Designing a small helical binder for GreA

The target was GreA, a bacterial transcription elongation factor, and the binder was a 71-residue miniprotein.

Target sequence: MAEAITREGLAQLKAELEELEGPARRELAKRILAARELGDLSENAEYHAAKEDQAHLETKIARLTERLRSAEVVEPDATAGVVTFGATVDVLDVESGRTTTYTIVGPTEADLKTGKLSAESPVAQAIMGAAPGDEVKVSTPRGDRALRVEKLG

Starting binder sequence: SSLPAEQREAYRERNEEMYRRFRKREAEIQRRLQREGFNDEDIEQFLDRLEELFWLDAPPALAFMERFLKQ

Modelled complex:
């Protein structure tokens, strides 16, 4: 199943893969070669640490490669006047009075520390299509929460 | 432009499944914490924080809850 991604997210994914498949892999190969030249490999702690790091690196490459294979770019519609995929929005939690800025991104790009909100999330689905000033409800296991779209862009 | 309709429907279906899993895991965590002697107020605060994460990013929230229950 294809997963939506922003164009910026796709570029970042490709750049990360290039770094891992090139420079990172080469540097790790140098570590392994250097460790082998120090003697008995079965008791060489650096050799075993480097091999462990190699396994982790290859696992990460495989995960990101699959993510790239399944990605489908969705371009934002900057003229829509409503919340769309790729939009940056200010969202007010009506009860708490707290406003948070989110950029709506694909599920694989989600990172709440940098304000990247997954389009799949219940919050993103609730505010999708809303205009500034609109209030929406997010149904939660503990009750409904009211959110207001404050600003686009 | 907006997301294709097929993708929005897939998100809805995945969210319904994740919501069912969240409710089940939430109940299990609550029962475990009660058995371990935590008071109701601390349990409620902990569950409120899990709910907040779920609304914003459900997959990691569910993964954490599942790991919690295994330990």
């Amino acid at each position: 199943m294809a997963e939506a991604i922003t164009r910026e997210g796709l570029a970042q994914l490709k750049a990360e893969l290039e770094e891992l498949e090139g420079p990172a892999r080469r540097e790790l190969a140098k570590r392994i070669l250097a460790a082998r030249e120090l003697g008995d490999l079965s008791e060489n702690a650096e050799y075993h640490a480097a091999k462990e790091d190699q396994a982790h690196l290859e696992t990460k490459i495989a995960r990101l490669t699959e993510r790239l294979r399944s990605a489908e770019v969705v371009e934002p519609d900057a003229t829509a006047g409503v919340v769309t995929f790729g939009a940056t929005v200010d969202v007010l939690d009506v009860e708490s009075g707290r406003t948070t800025t989110y950029t709506i991104v694909g599920p694989t790009e989600a990172d709440l520390k940098t304000g990247k909100l997954s389009a799949e999330s219940p919050v993103a689905q609730a505010i999708m299509g809303a205009a500034p000033g609109d209030e929406v409800k997010v149904s939660t296991p503990r009750g409904d929460r009211a959110l207001r779209v404050e600003k686009l862009g | 432009s907006s997301l294709p309709a097929e993708q929005r429907e897939a998100y809805r279906e995945r969210n319904e499944e994740m919501y069912r899993r969240f409710r089940k895991r939430e109940a299990e965590i609550q029962r475990r914490l009660q058995r371990e002697g935590f008071n109701d107020e601390d349990i409620e605060q902990f569950l409120d924080r899990l709910e907040e994460l779920f609304w914003l990013d459900a997959p990691p929230a569910l993964a954490f809850m599942e790991r919690f229950l295994k330990q």

The site on GreA ran from the N-terminal residues and the region around Val74 and Phe85, across a stretch from Leu117 to Gln125, to the loop bearing Pro141 and Arg142. The binder covered it with its N-terminal tail and its first two helices.

All structures and binding effects described here were computed estimates, still in need of experimental confirmation. Each design made one replacement in the binder and was compared with the baseline, the best design up to that point.

1. The replacement p.Leu3Tyr was predicted to be damaging and was set aside. In the binder's tail, Leu3 had rested against GreA's Val74 and Phe85, whereas the tyrosine design could not be placed reliably on the target. A larger ring with a polar tip may have fitted this greasy patch badly.

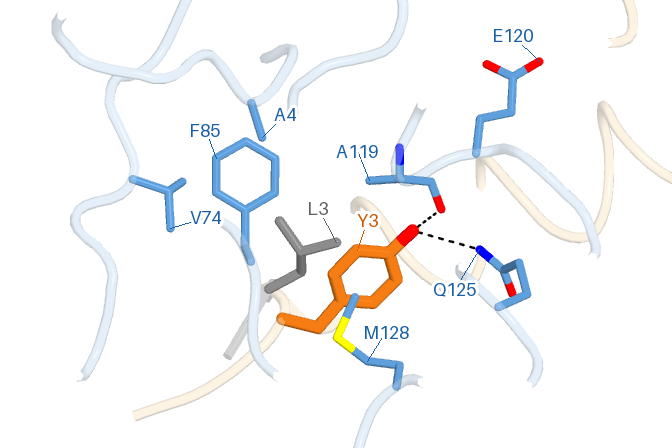
Binder p.Leu3Tyr near target Val74 and Phe85, with the old side chain gray, the new one orange and target residues blue. Only one of the repeated predictions is pictured each time, with dashes for its possible hydrogen bonds; the description keeps to bonds found in a majority of the models.

2. With p.Arg12Phe, in helix 1, the design came out far behind in the prediction. Arg12 had only grazed the target's Gln125, yet exchanging it for an aromatic ring left no dependable model of the complex. So faint a contact did not explain the loss.

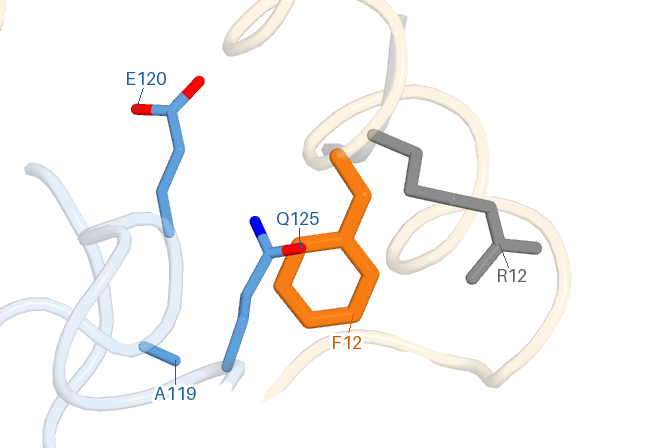
Binder p.Arg12Phe, overlaid on the baseline pose, near target Ala119, Glu120 and Gln125.

3. In helix 2, p.Glu44Asn was predicted to be tolerated, and the baseline stood. Glu44 had formed a salt bridge with GreA's Arg142, which the shorter, neutral asparagine hardly reached. Other binder acids around that arginine probably made this pairing dispensable.

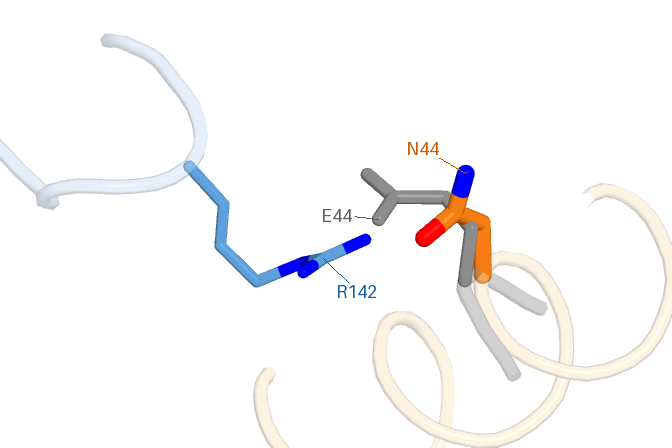
Binder p.Glu44Asn beside target Arg142.

4. The p.Arg12Glu design was a much poorer predicted binder. The marginal contact with the target's Gln125 again gave way to an uncertain binding mode. Since an aromatic ring and an acid had both fared badly, arginine may have contributed through its positive charge or by supporting the binder's fold, though the contacts established neither.

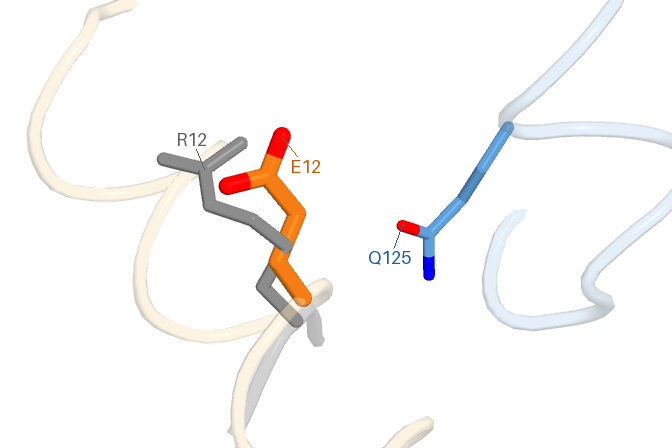
Binder p.Arg12Glu, overlaid on the baseline pose, near target Gln125.

5. At the end of helix 2, p.Leu56Met was predicted to be severely damaging. Leu56 had nestled among GreA's Tyr102, Leu112, Leu117 and Val123, and with methionine no reliable complex emerged. Both side chains are hydrophobic, so the pocket seemed to favor leucine's branched shape over a longer, more flexible chain.

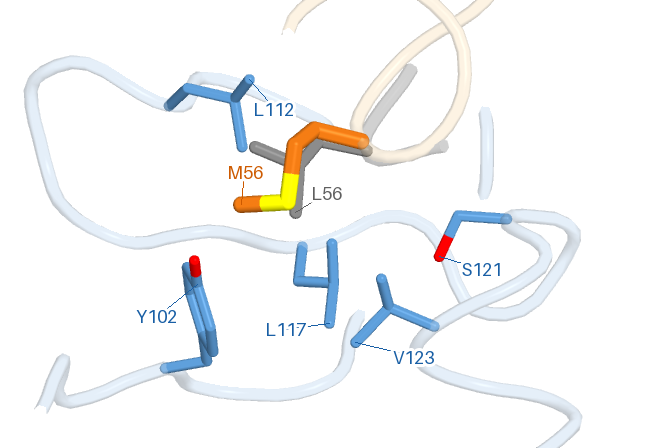
Binder p.Leu56Met among target Tyr102, Leu112, Leu117 and Val123.

6. The helix 1 replacement p.Tyr19Trp came out level in the prediction and was not kept. Tyrosine had lain against the target's Pro141; the broader indole also reached Pro122 and Thr140, while binder Trp55 gained packing against Val123. The surface accommodated either ring, but wider coverage brought no evident benefit.

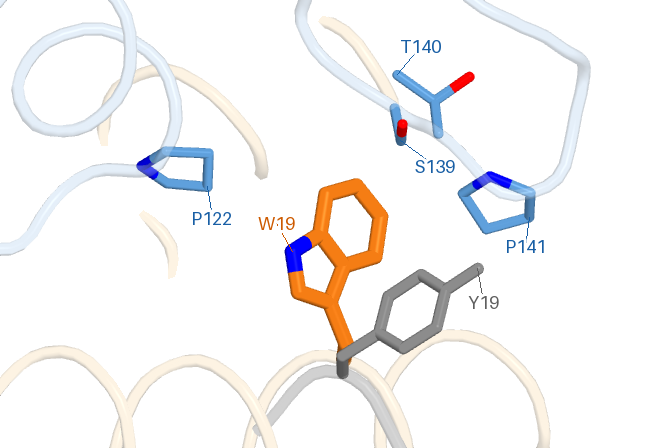
Binder p.Tyr19Trp near target Pro122, Thr140 and Pro141.

7. Introducing p.Ser1Trp at the binder's N terminus gave a poorer predicted binder. Ser1 had made a backbone-to-backbone hydrogen bond with GreA's Glu75, and the tryptophan design had no well-defined placement. Such a bond needs no particular side chain, so the bulky ring may have disturbed how the tail lay.

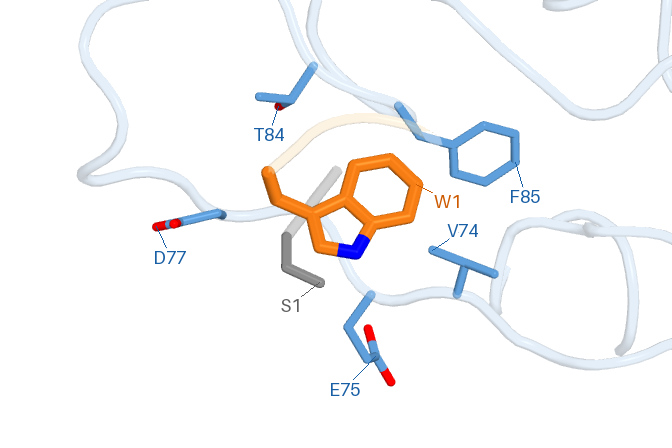
Binder p.Ser1Trp near target Val74, Glu75 and Phe85.

8. The replacement p.Glu51Asp, in helix 2, was predicted to be advantageous and entered the baseline. Aspartate retained glutamate's hydrogen bonds to the target's Thr140 and the Arg142 backbone, but gave up the salt bridge to Arg142 and the packing on Pro141. Binder Leu47, Phe54 and Trp55 gained contact with Arg142, Pro141 and Val123, respectively. A side chain shorter by one methylene may have let the helix settle more snugly.

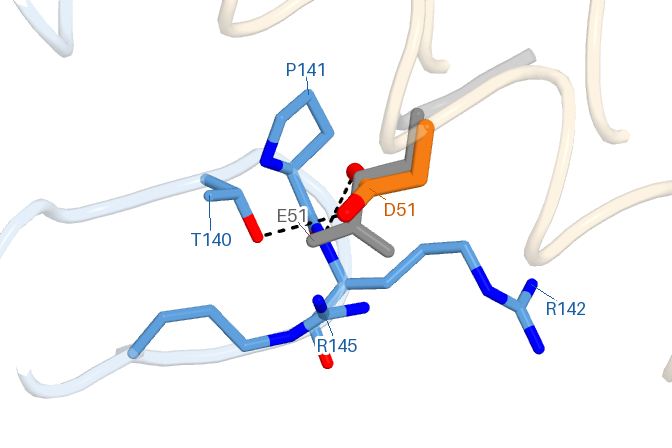
Binder p.Glu51Asp beside target Thr140, Pro141, Arg142 and Arg145.

9. With p.Gln7Tyr, early in helix 1, the design came out ahead in the prediction and became the baseline. Glutamine had hydrogen-bonded to the backbone of GreA's Ala2. Tyrosine instead spread across Met1 to Ala4 and Val74 and hydrogen-bonded to Glu72. A flat ring with a hydroxyl group apparently suited this mixture of nonpolar surface and acidic side chains.

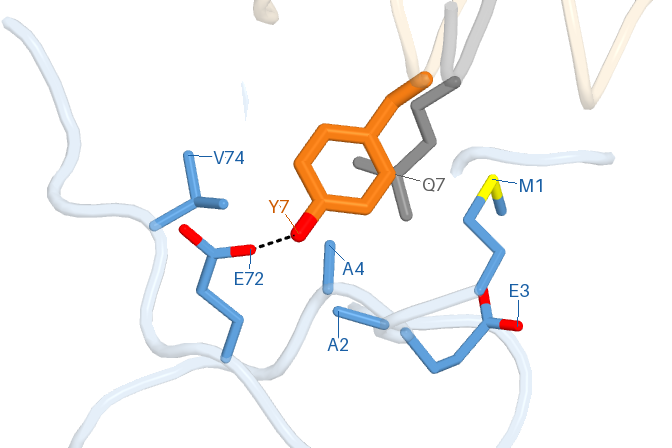
Binder p.Gln7Tyr near target Met1 to Ala4, Glu72 and Val74.

10. Further along helix 1, p.Glu26Tyr was predicted to be damaging. The ring packed against the target's Pro141 and Arg142 but could not reproduce glutamate's salt bridge to the arginine. Although some contacts formed elsewhere, binder Asp51 lost its hydrogen bond to the Arg142 backbone, and Leu47 and Phe54 lost packing on the same loop. Either the missing charge or this rearrangement could have been responsible.

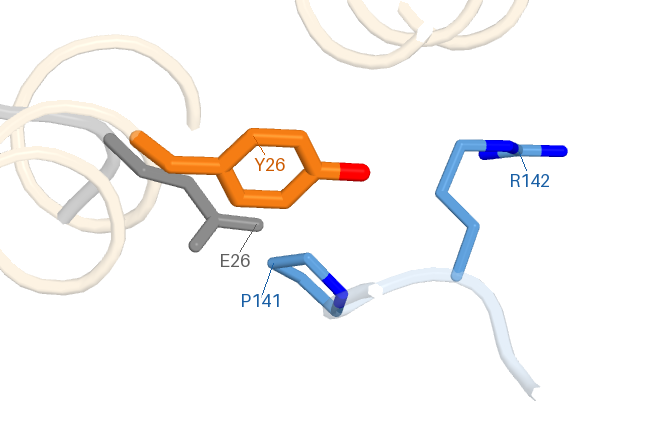
Binder p.Glu26Tyr beside target Pro141 and Arg142.

11. The prediction was essentially unchanged by p.Asp48Asn in helix 2, so aspartate stayed. Its salt bridge with GreA's Arg142 became a hydrogen bond from the similarly sized amide. A neutral polar partner appeared sufficient here while the neighboring acids remained.

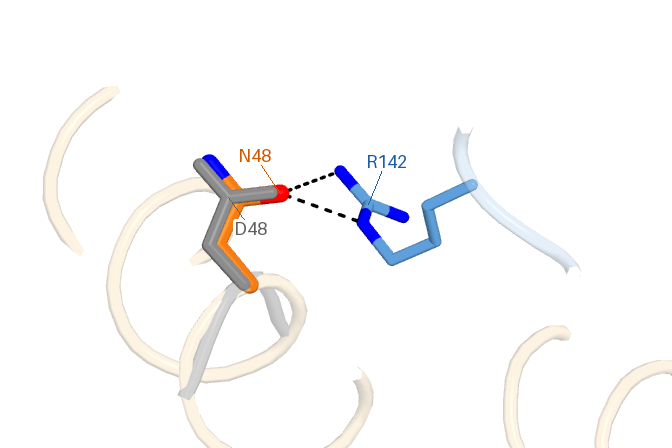
Binder p.Asp48Asn beside target Arg142.

12. The p.Trp55Ala design, altered late in helix 2, was a better predicted binder and became the baseline. Tryptophan had covered the target's Pro122, Val123, Val138, Thr140, Arg145 and Leu147. Alanine surrendered that packing but preserved the backbone hydrogen bond with Val123, and binder Asp51 gained a salt bridge to Arg145. Despite its extensive contacts, the indole may have been crowding the interface.

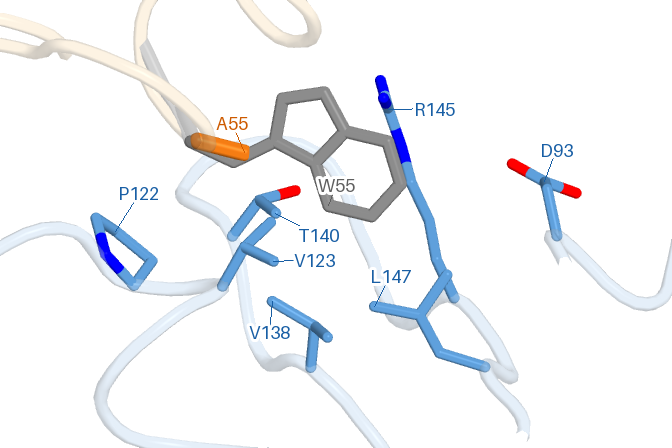
Binder p.Trp55Ala near target Pro122, Val123, Val138, Thr140, Arg145 and Leu147.

13. In the tail, p.Leu3Val was predicted to be tolerated but was not adopted. Leucine by then touched GreA's Phe85 and Met128, while the shorter valine touched only Met128. Together with the tyrosine result, this suggested that the position accepted a smaller aliphatic group more readily than a large polar ring.

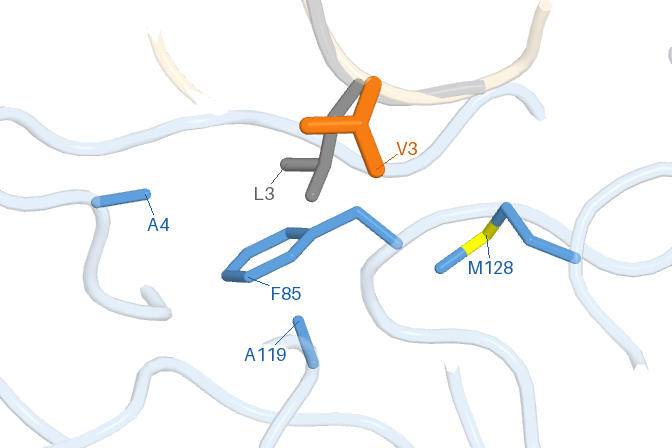
Binder p.Leu3Val near target Phe85 and Met128.

14. With p.Ala55Met, the design came out even with the baseline in the prediction, and alanine remained. Methionine maintained the backbone bond to the target's Val123 and added packing on Pro122, Val123 and Thr140. Its flexible chain could presumably fit where tryptophan had been awkward, though filling the space offered no clear gain.

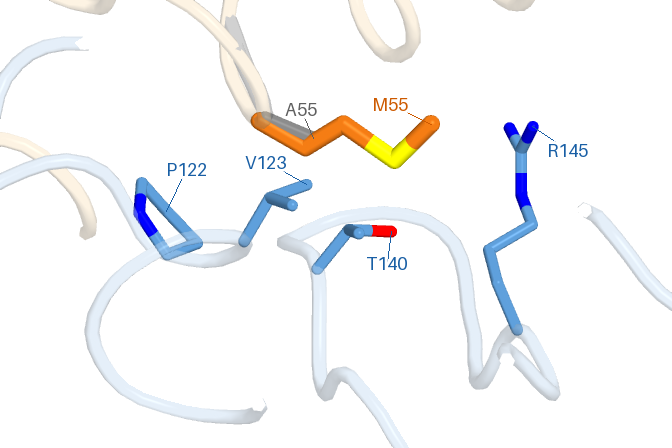
Binder p.Ala55Met near target Pro122, Val123 and Thr140.

15. The replacement p.Ser2His gave an equally good predicted binder and was not carried forward. Serine had touched GreA's Met128; histidine also met Thr84 and Gly129 and formed a backbone-to-backbone hydrogen bond with Phe85. Contacts from a mobile tail may have been worth little once the cost of ordering it was paid.

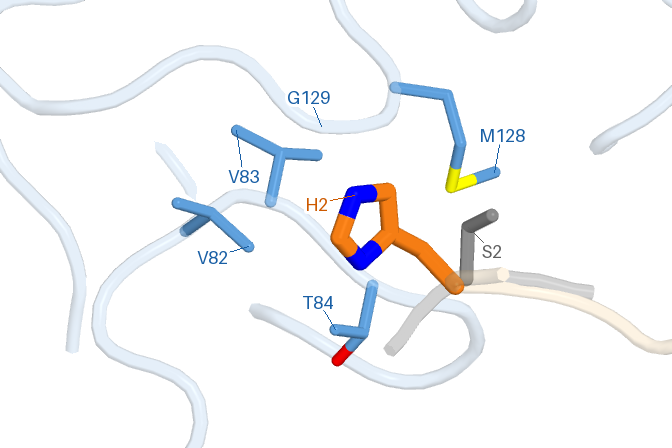
Binder p.Ser2His near target Thr84, Met128 and Gly129.

16. Next, p.Asp51Asn was predicted to be tolerated, leaving the baseline as it was. Asparagine preserved the hydrogen bonds to the target's Thr140 and the Arg142 backbone while losing the salt bridge to Arg145. Short reach and hydrogen bonding therefore seemed more important than charge, consistent with aspartate's advantage over glutamate.

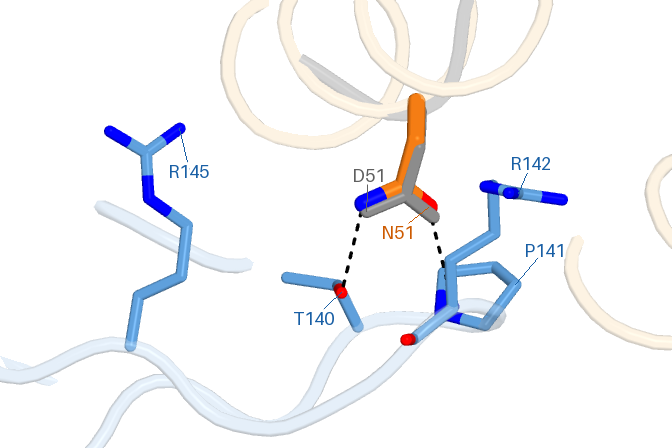
Binder p.Asp51Asn beside target Thr140, Arg142 and Arg145.

17. The p.Ala55Phe design came out behind in the prediction. The backbone bond to GreA's Val123 survived and the ring packed on Pro122, Val123, Thr140 and Arg145, but binder Asp51 lost its salt bridge to Arg145. That bridge had seemed dispensable in design 16, so rigid bulk was the likelier cause: both aromatic residues did worse here than alanine, whereas methionine matched it.

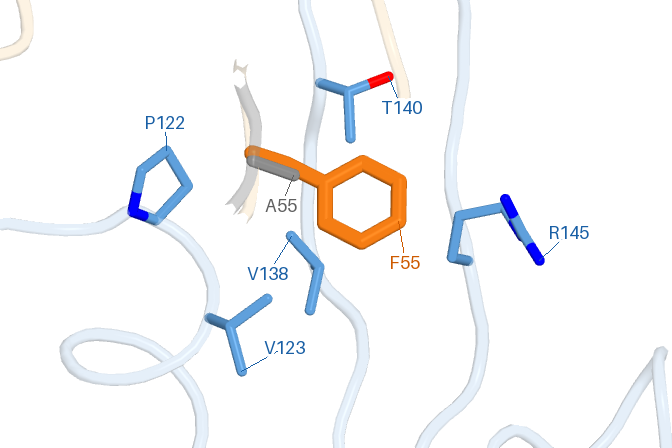
Binder p.Ala55Phe near target Pro122, Val123, Thr140 and Arg145.

18. Predicted binding was about the same with p.Glu44Ala, which was not retained. The salt bridge to the target's Arg142 dwindled to a glancing contact. As with asparagine, the result suggested that this position needed neither a charge nor a long side chain.

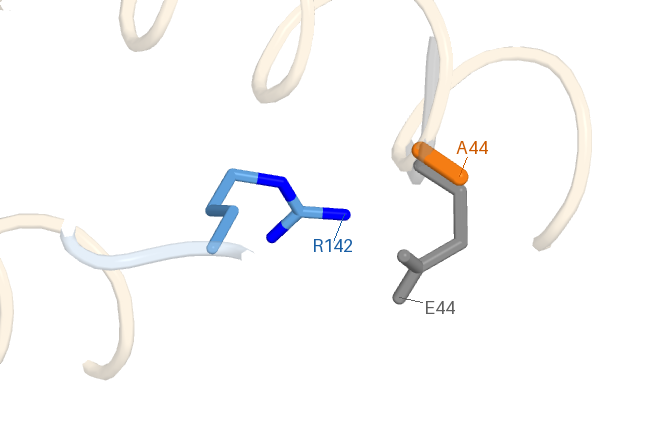
Binder p.Glu44Ala beside target Arg142.

The best design overall was design 12, which carried p.Gln7Tyr/p.Glu51Asp/p.Trp55Ala. It was a far better predicted binder than the starting sequence, and its interface was modelled with confidence.

Final binder sequence: SSLPAEYREAYRERNEEMYRRFRKREAEIQRRLQREGFNDEDIEQFLDRLDELFALDAPPALAFMERFLKQ

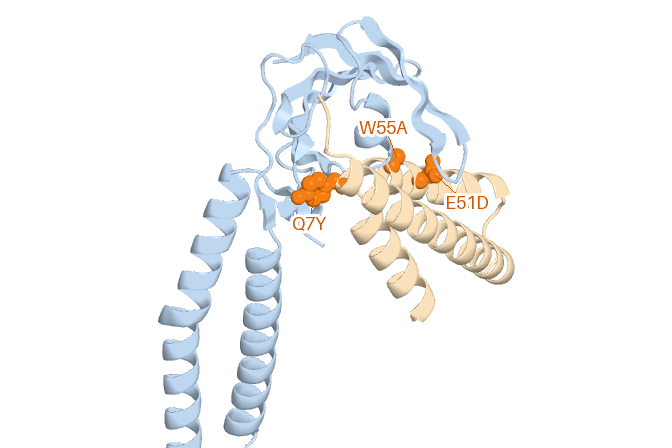
The final complex, with GreA pale blue, the binder pale orange and the side chains changed from the start as orange spheres.

Against GreA, the predictions favored hydrophobic contacts of well-matched shape: binder Leu56 in the pocket around target Leu117 and Val123, tyrosine at position 7 across the target's N terminus and Glu72, and a modest aliphatic residue at position 3. Between them, binder Tyr11, Arg14, Asn15 and Met18 gathered around target Glu120, although their importance went untested.

At the target's Thr140 to Arg142 loop, the predictions favored a short hydrogen-bonding residue at binder position 51, glutamate at 26, and either tyrosine or tryptophan at 19. The charges at 44 and 48 could each be spared individually. Position 55 did best with a small or flexible side chain, its backbone bonded to target Val123. The changes to avoid were large rings at binder positions 1, 3, 26 and 55, methionine at 56, and loss of Arg12, which mattered far more in the predictions than its slight contact suggested.